# Shaping a minibinder against a putative pre-16S rRNA nuclease

The target is a putative pre-16S rRNA nuclease from Erysipelotrichaceae, or possibly one domain of that protein.

Target sequence: MKKYLGLDLGSVTCGVSWSDTGFIAGTVKTIRFQPDDYDSALDQILMLCREMNPDQIVLGLPLLENGDAAERAQICMEFGKQLEQEAGIPVFLQDERNTTQESEAIMLDLDISRKHRKKKIDQLAAVAILQRYLDTQVK

Starting binder, 90 residues: DELVRAVAEEMKKYVKKELEEMKKEKDNTREEYIADYKFMVWHFDEQEKHFMKIIKDNPELRKEFKKDMKKLRKEMEEEFLKFLEEAENQ

Modelled complex:
Amino acid sequence: MKKYLGLDLGSVTCGVSWSDTGFIAGTVKTIRFQPDDYDSALDQILMLCREMNPDQIVLGLPLLENGDAAERAQICMEFGKQLEQEAGIPVFLQDERNTTQESEAIMLDLDISRKHRKKKIDQLAAVAILQRYLDTQVK
Amino acid sequence: DELVRAVAEEMKKYVKKELEEMKKEKDNTREEYIADYKFMVWHFDEQEKHFMKIIKDNPELRKEFKKDMKKLRKEMEEEFLKFLEEAENQ
Repeated sequence: MKKYLGLDLGSVTCGVSWSDTGFIAGTVKTIRFQPDDYDSALDQILMLCREMNPDQIVLGLPLLENGDAAERAQICMEFGKQLEQEAGIPVFLQDERNTTQESEAIMLDLDISRKHRKKKIDQLAAVAILQRYLDTQVK
Repeated sequence: DELVRAVAEEMKKYVKKELEEMKKEKDNTREEYIADYKFMVWHFDEQEKHFMKIIKDNPELRKEFKKDMKKLRKEMEEEFLKFLEEAENQ
């Protein structure tokens, strides 16, 4: 079965998700780096790739609501290209519109304590990105 | 059978990982451990629902998977309760 690494790249963190089967996605960790230090983010992700050996990488693509690519999406596209070149693993871009909003709504419904809410939101967003991609692959 | 087994083993790995990470968190109150566990159960339930939709047209796979999930949920709860009792005693 193919193995998948999911990525939710932000300006100071990158959420990481995983799938062994291509059917369900789960959490791995959140990578932290200095604001906009994508070289550090890339180095840490490359280390994860060596440890976990994914067959595919799925990177969230933060399009605007109307589907246009803006600055954040262009940063993610460039990062994905560099990651693919250096890891030697195919990188696929996944439309992530509304995944953070969906995660926030879930946390409010679950009445999770404030201490744990932000961490869980970040974890869910990375999982949602990968799960959306996986759902397009199942027939 | 191979498909259901593979997904069940993957879910077991996530549960085991999350429980071990919870046990490593020091200075958590009882309420904080319970909150972490509730989120873990919610996430487990969402993964189960998701795969049940994927196998919606196969009654035998659905039956087999539900049986595996019931067993895994019981094991998860037993391990958490044992940990919570141990944390309260020391």

The site spans two stretches of the target. One, around Trp18 to Val28, combines strands with a loop bearing Phe23 and Ile24. The other, from Ile106 to Asp135, combines helices with a lysine-rich loop. The binder's first helix lies along the first stretch, and its second helix reaches both.

All structures and changes in binding here are computed, not measured. Each mutant is made from, and compared with, the best design so far, called the incumbent.

## 1. W42Y

Trp42, on the binder's second helix, rests against the target's Ile106, Leu110 and Leu124. What is W42Y predicted to do to the interaction?

Result: Nothing notable; the interaction is expected to hold, and the incumbent stays. Tyr42 keeps Ile106 and Leu110 but loses Leu124, while the binder's His43 gains contact with the target's Gly26. A smaller aromatic ring seems adequate for this hydrophobic patch.

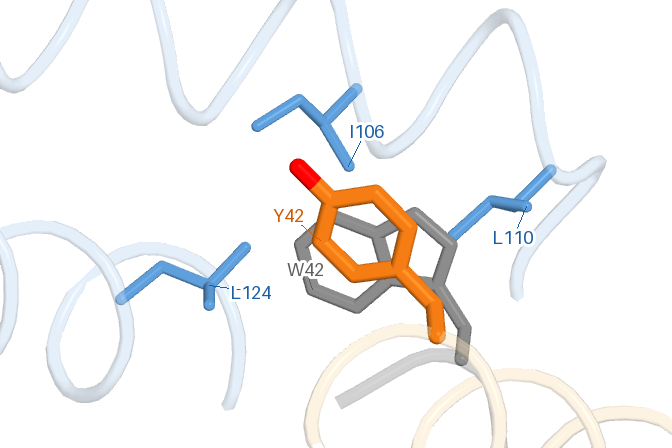
W42Y beside the target's Ile106, Leu110 and Leu124, with the old side chain gray, the new one orange and target residues blue. Only one of the repeated predictions is pictured each time, with dashes for its possible hydrogen bonds; the discussion ignores those that don't recur across predictions.

## 2. L3F/H50Y

Leu3, on the first helix, touches the target's Phe23. His50, on the second, hydrogen-bonds to the target's Gln131 and Asp135. How does L3F/H50Y alter predicted recognition?

Result: Modelled recognition worsens. Phe3 keeps Phe23 and adds the target's Met1, while Tyr50 touches both former partners without hydrogen bonding. Losing those bonds may be the cost, though the two substitutions are not separated.

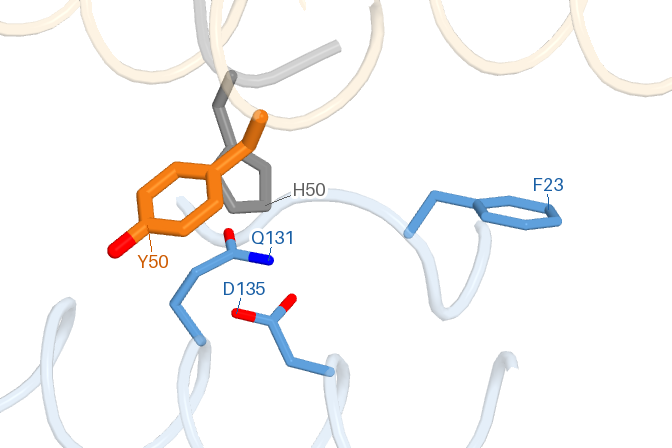
H50Y with the target's Phe23, Gln131 and Asp135.

## 3. E10M/F39T

The binder's Glu10 hydrogen-bonds to the backbone of the target's Asp20 and Thr21 and to the Thr21 side chain, despite Asp20's nearby negative charge. Phe39, on the second helix, lies against the target's Met107, Lys120 and Leu124. Is E10M/F39T likely to reinforce the interaction?

Result: No, it is likely to be severely undermined. The mutant cannot be placed reliably on the target. Methionine cannot reproduce the carboxylate's hydrogen bonds, and threonine offers much less surface than phenylalanine, so either or both could be responsible.

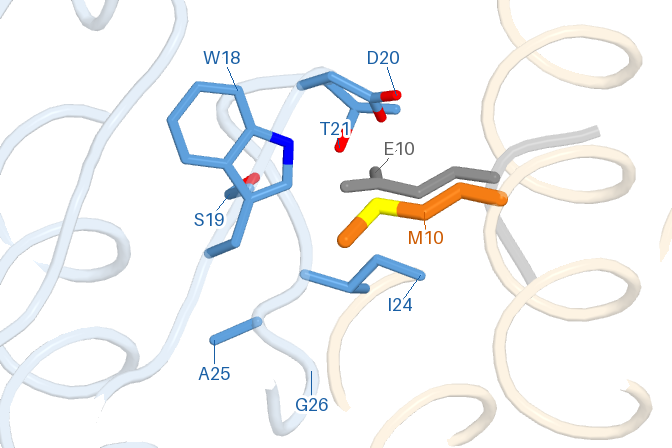
E10M with nearby target residues, including Ser19, Asp20, Thr21 and Ile24.

## 4. Y14F/E25S

The binder's Tyr14 hydrogen-bonds to the backbone of the target's Trp18 and touches Gly26. Glu25, in the binder's loop, pairs with the target's Lys119. What is the predicted verdict on Y14F/E25S?

Result: Neutral in the prediction, so the incumbent stays. Phe14 lies against Ala25 and Gly26, and Ser25 makes no lasting contact. The binder's Glu10 and Phe39 also each shed an interaction. Neither the tyrosine hydroxyl nor the loop's salt bridge appears essential.

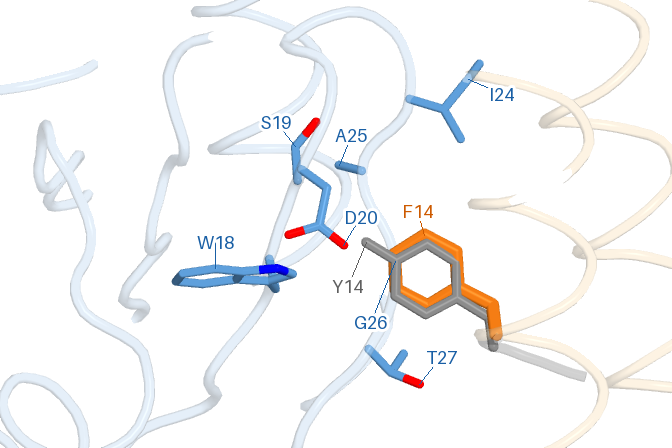
Y14F with nearby target residues, including Trp18, Ala25 and Gly26.

## 5. E25K/H50M

The binder's Glu25 forms a salt bridge with the target's Lys119, and His50 bonds to Gln131 and Asp135. How would binding shift with E25K/H50M?

Result: It is predicted to weaken. Lys25 sits near the like charge of the target's Lys120, and Met50 merely touches Asp135. Repulsion and lost hydrogen bonds are both plausible causes.

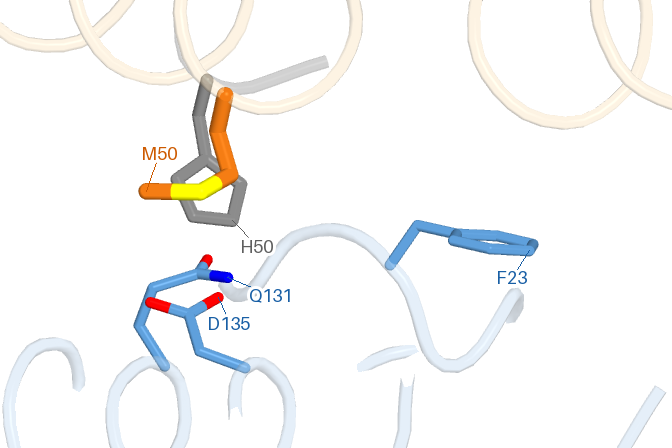
H50M with the target's Phe23, Gln131 and Asp135.

## 6. F39R/W42S

Together, the binder's Phe39 and Trp42 cover the target's Ile106, Met107, Leu110, Lys120 and Leu124. What is F39R/W42S predicted to do to the interaction?

Result: It is expected to loosen it. Neither new residue holds a stable contact. Instead, the binder's Glu21 pairs with the target's Lys120 and Glu25 bonds to His116. These polar links apparently cannot replace two rings shielding a greasy surface.

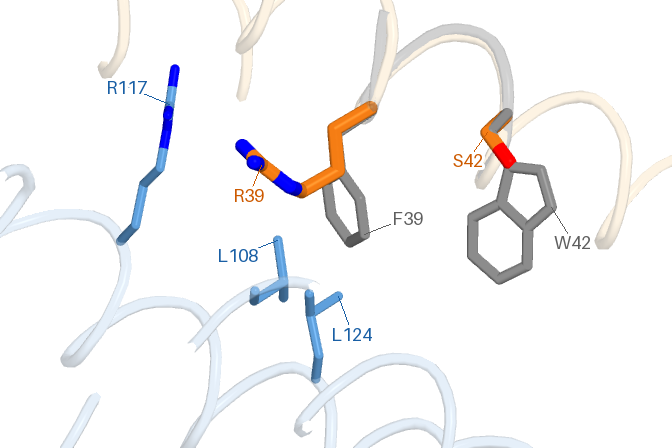
F39R/W42S with the target's Leu108, Arg117 and Leu124, the old binder overlaid on the mutant's pose.

## 7. V7L/D36Q

Val7, on the first helix, nestles against the target's Thr21, Phe23 and Ile24. Asp36, on the second, hydrogen-bonds to the target's His116. How does V7L/D36Q alter predicted recognition?

Result: Modelled recognition worsens. Leu7 keeps the same neighbours, and Gln36 touches His116 without bonding, although the binder's Glu25 picks up a bond there. Leucine may crowd its site, or removing a negative charge near the target's lysines may hurt.

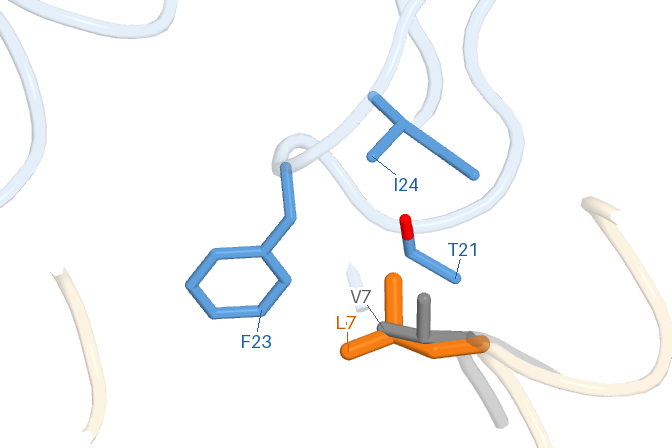
V7L with the target's Thr21, Phe23 and Ile24.

## 8. H50M

Here only His50 changes, the binder's hydrogen-bonding partner for Gln131 and Asp135. Is H50M likely to reinforce the interaction?

Result: No, it is likely undermined. Met50 retains only a contact with Asp135. This substitution alone could therefore explain mutant 5. Tyrosine also lost both bonds, suggesting that this polar pair favors histidine's compact hydrogen-bonding ring.

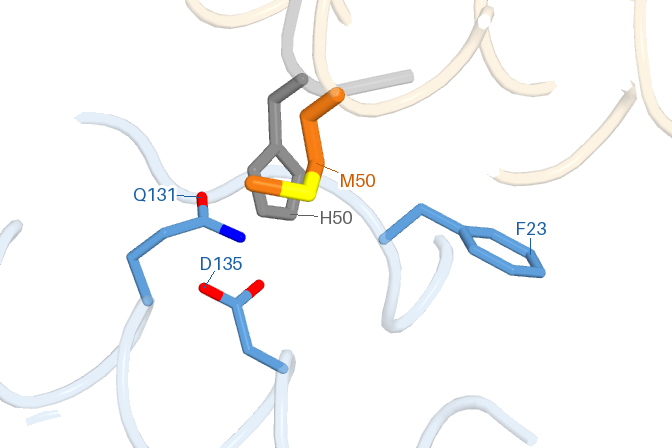
H50M alone, with the target's Phe23, Gln131 and Asp135.

## 9. A35D/W42Y

Ala35, on the second helix, has no regular contact with the target. The binder's Trp42 covers Ile106, Leu110 and Leu124. What is the predicted verdict on A35D/W42Y?

Result: Beneficial in the prediction; this mutant becomes the incumbent. Asp35 touches the target's Ile112 and hydrogen-bonds to both the backbone and side chain of Ser113. Tyr42 keeps all three hydrophobic partners, and the binder's His43 gains Thr27 and Leu124. Since W42Y alone was neutral, the gain probably comes from aspartate gripping the target's loop.

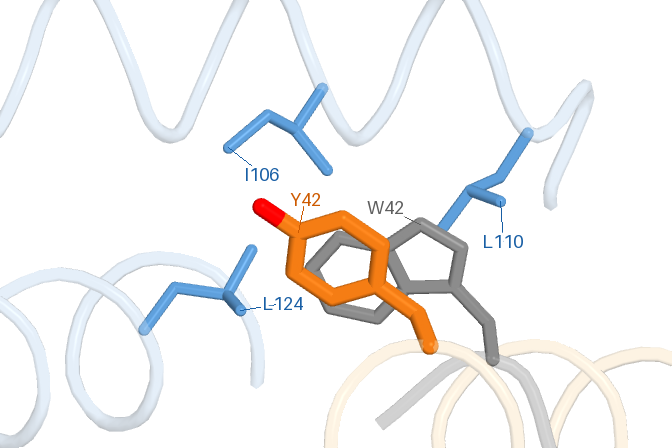
W42Y with the target's Ile106, Leu110 and Leu124.

## 10. E32D/I54V

On the second helix, Glu32 forms a salt bridge with the target's Lys115, and Ile54 touches the target's Phe23 and Val138. How would binding shift with E32D/I54V?

Result: It is predicted to strengthen, and both substitutions are carried forward. Asp32 only grazes Lys115, Val54 keeps both neighbours, and the binder's Lys38 gains a hydrogen bond to the backbone of Leu110. Shorter side chains may let the helix settle closer, but neither can be credited individually.

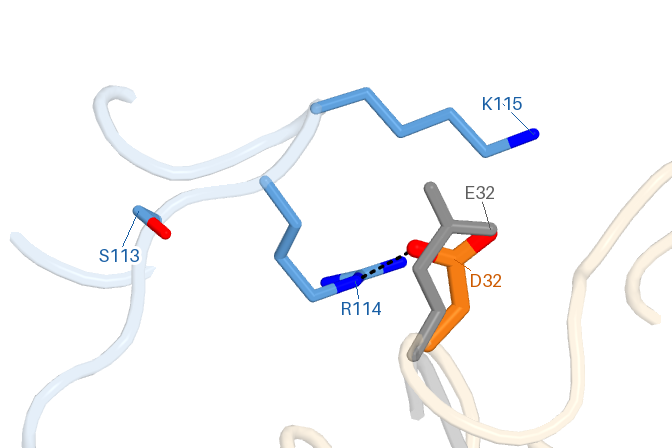
E32D with the target's Ser113, Arg114 and Lys115.

## 11. F39D

The binder's Phe39 now contacts the target's Met107, Lys120, Gln123 and Leu124. What is F39D predicted to do to the interaction?

Result: It is expected to loosen it. Asp39 only brushes Ile112, His116, Lys120 and Leu124. Even with a lysine nearby, this site seems to need broad nonpolar surface more than negative charge.

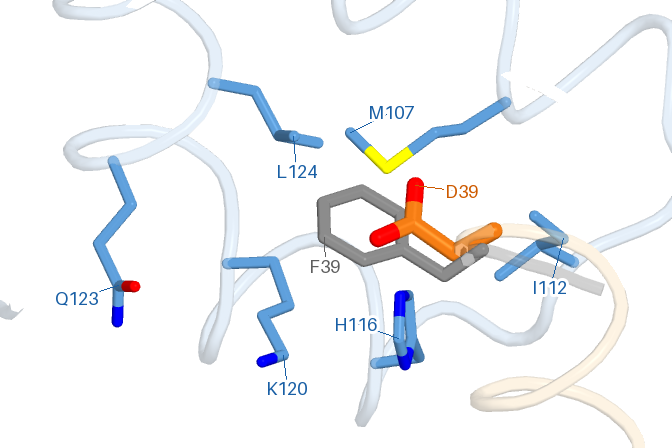
F39D with nearby target residues, including Met107, Lys120, Gln123 and Leu124.

## 12. F39Y/Y42S

The binder's Phe39 and Tyr42 share the target's Leu124, with Phe39 also on Met107, Lys120 and Gln123, and Tyr42 on Ile106 and Leu110. How does F39Y/Y42S alter predicted recognition?

Result: Modelled recognition worsens sharply. Tyr39 keeps only Lys120 and Leu124, Ser42 keeps only Leu110, and the binder's His43 leaves Leu124. Serine probably uncovers the hydrophobic patch, though the added hydroxyl at position 39 may contribute.

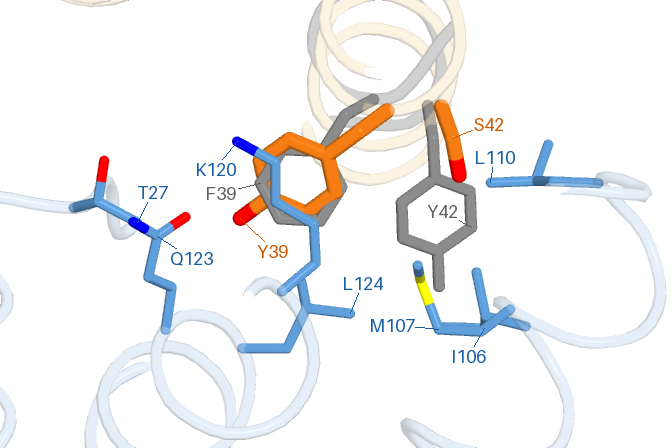
F39Y/Y42S with nearby target residues, including Ile106, Met107, Leu110, Lys120 and Leu124.

## 13. Q47M

Gln47, on the second helix, touches the target's Ile24 and hydrogen-bonds to the backbone of Ala25. Is Q47M likely to reinforce the interaction?

Result: No, it is likely undermined. Met47 keeps Ile24 but cannot make the bond. The binder's His43 takes over bonding to Ala25, while Tyr14 loses Trp18 and Gly26. The glutamine amide may help position both helices.

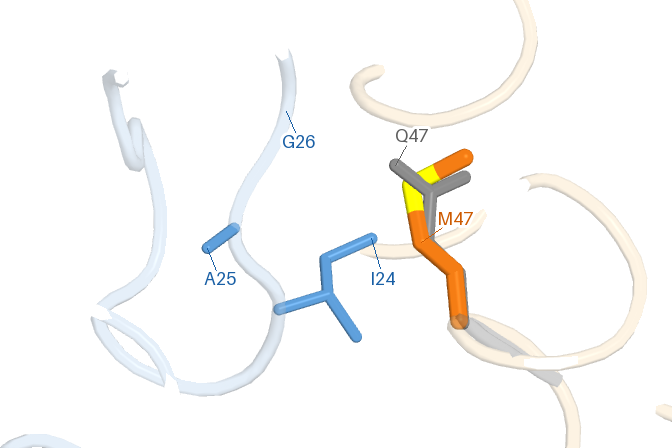
Q47M with the target's Ile24, Ala25 and Gly26.

## 14. R5E

Arg5, on the first helix, makes no lasting contact with the target. What is the predicted verdict on R5E?

Result: Beneficial in the prediction; this mutant becomes the incumbent. Glu5 makes no lasting contact either, and the binder's Tyr14 loses some packing against Trp18, so the contacts do not explain the gain. A negative charge near the start of a helix can stabilise it, which is one possibility.

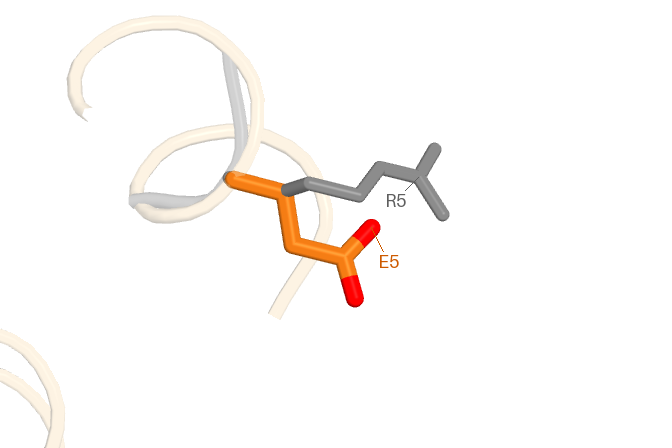
R5E, with no target residue close enough to draw.

## 15. L3Q/D32N

The binder's Leu3 touches the target's Phe23, and in this incumbent Asp32 forms a salt bridge with Lys115. How would binding shift with L3Q/D32N?

Result: It is predicted to weaken. Gln3 still touches Phe23, but Asn32 trades the salt bridge for contact with His116. The binder's Asn28 also loses its bond to Lys115. The missing charge may matter, as may a more polar neighbour for Phe23.

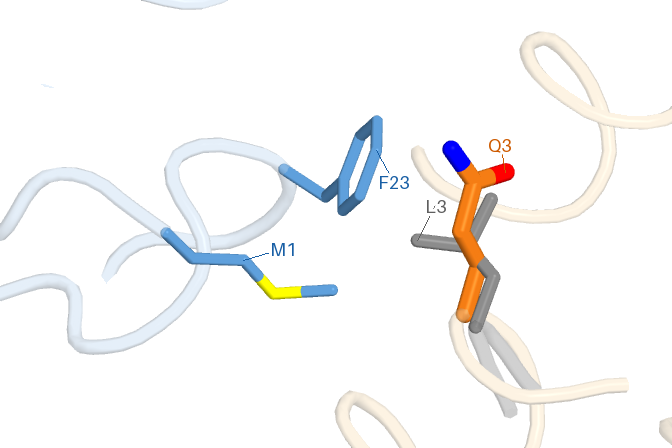
L3Q with the target's Met1 and Phe23.

## 16. E21K

Glu21, on the first helix, only skims the target's Val28. What is E21K predicted to do to the interaction?

Result: It is expected to loosen it. Lys21 bonds to the backbone of Val28, but the binder's Lys17 loses its own bond and packing there, and Asn28 loses its bond to Lys115. The new lysine seems to displace an existing anchor.

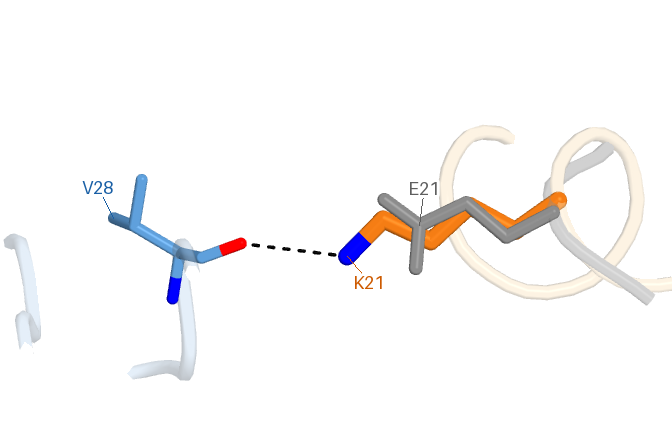
E21K with the target's Val28.

## 17. F44V/K53R

Phe44 and Lys53, both on the second helix, have no regular target contacts. How does F44V/K53R alter predicted recognition?

Result: Modelled recognition worsens. Neither replacement engages the target, yet the binder's Tyr14 loses its bond to Trp18 and Lys17 lets go of Val28. The effect seems indirect, perhaps through the way the binder's helices fit together.

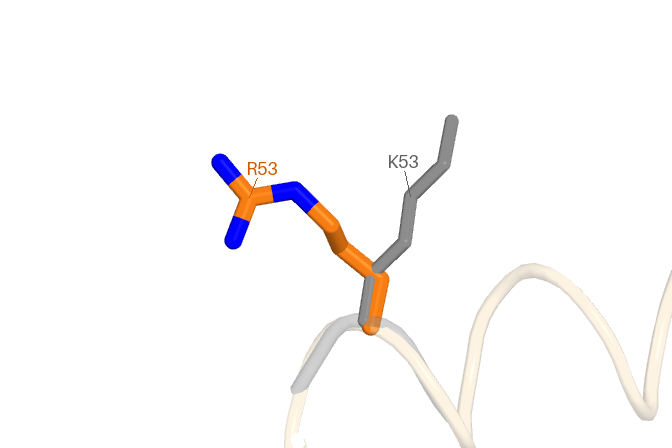
K53R, with no target residue close enough to draw.

## 18. K53R

Here only the binder's Lys53, which does not engage the target, changes. Is K53R likely to reinforce the interaction?

Result: No, it is likely left as is, and the incumbent stays. Arg53 also makes no lasting contact. This points to F44V as the problem in mutant 17, possibly because the large ring supports the binder's fold.

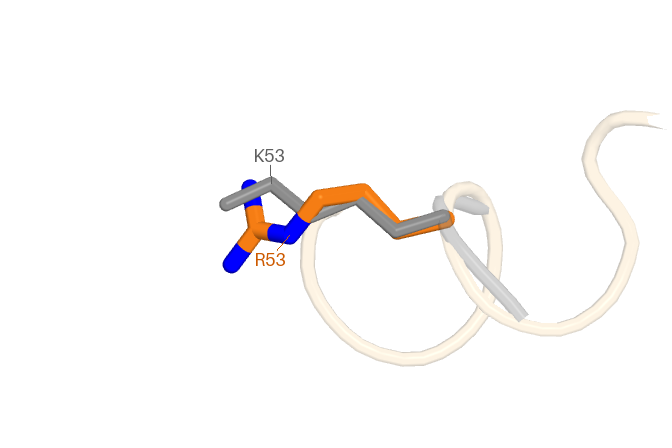
K53R alone, with no target residue close enough to draw.

## The overall best design

Mutant 14, carrying R5E/E32D/A35D/W42Y/I54V, is the best design. Its predicted binding is far better than the start's, and its interface is modelled with confidence.

Final sequence: DELVEAVAEEMKKYVKKELEEMKKEKDNTREDYIDDYKFMVYHFDEQEKHFMKVIKDNPELRKEFKKDMKKLRKEMEEEFLKFLEEAENQ

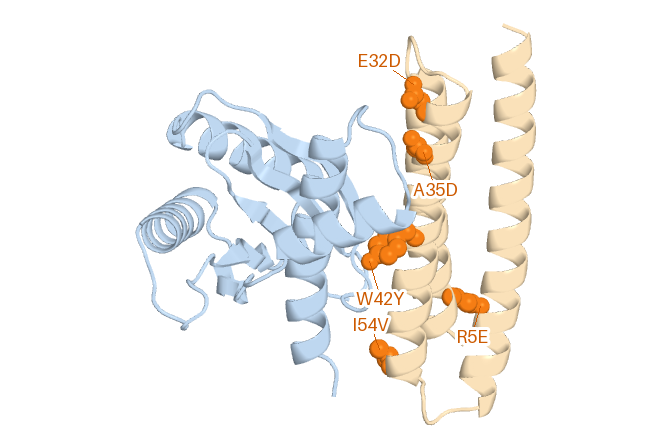
The final complex, with the target pale blue, the binder pale orange and side chains that differ from the start as orange spheres.

## What this target wants from a binder

The predictions favor aromatic cover over the target's Ile106, Met107, Leu110 and Leu124: phenylalanine at binder position 39, and tyrosine or tryptophan at 42. Around the target's Phe23 and Ile24, the best design keeps nonpolar residues at 3, 7, 11, 51 and 54, though none is tested alone.

They also favor well-placed hydrogen bonds: the binder's Asp35 to Ser113, Gln47 to the Ala25 backbone, and His50 beside Gln131 and Asp135. Glu10 and Lys17 appear worth keeping as anchors on the target's backbone. Acidic residues at 32 and 36 complement the target's Lys115 and Lys120, although that evidence comes from paired substitutions.

The predictions argue against small or charged residues at 39, serine at 42, methionine at 47 or 50, and lysine at 21. Positions away from the interface count too: the models favor glutamate at 5 and, by inference, keeping phenylalanine at 44.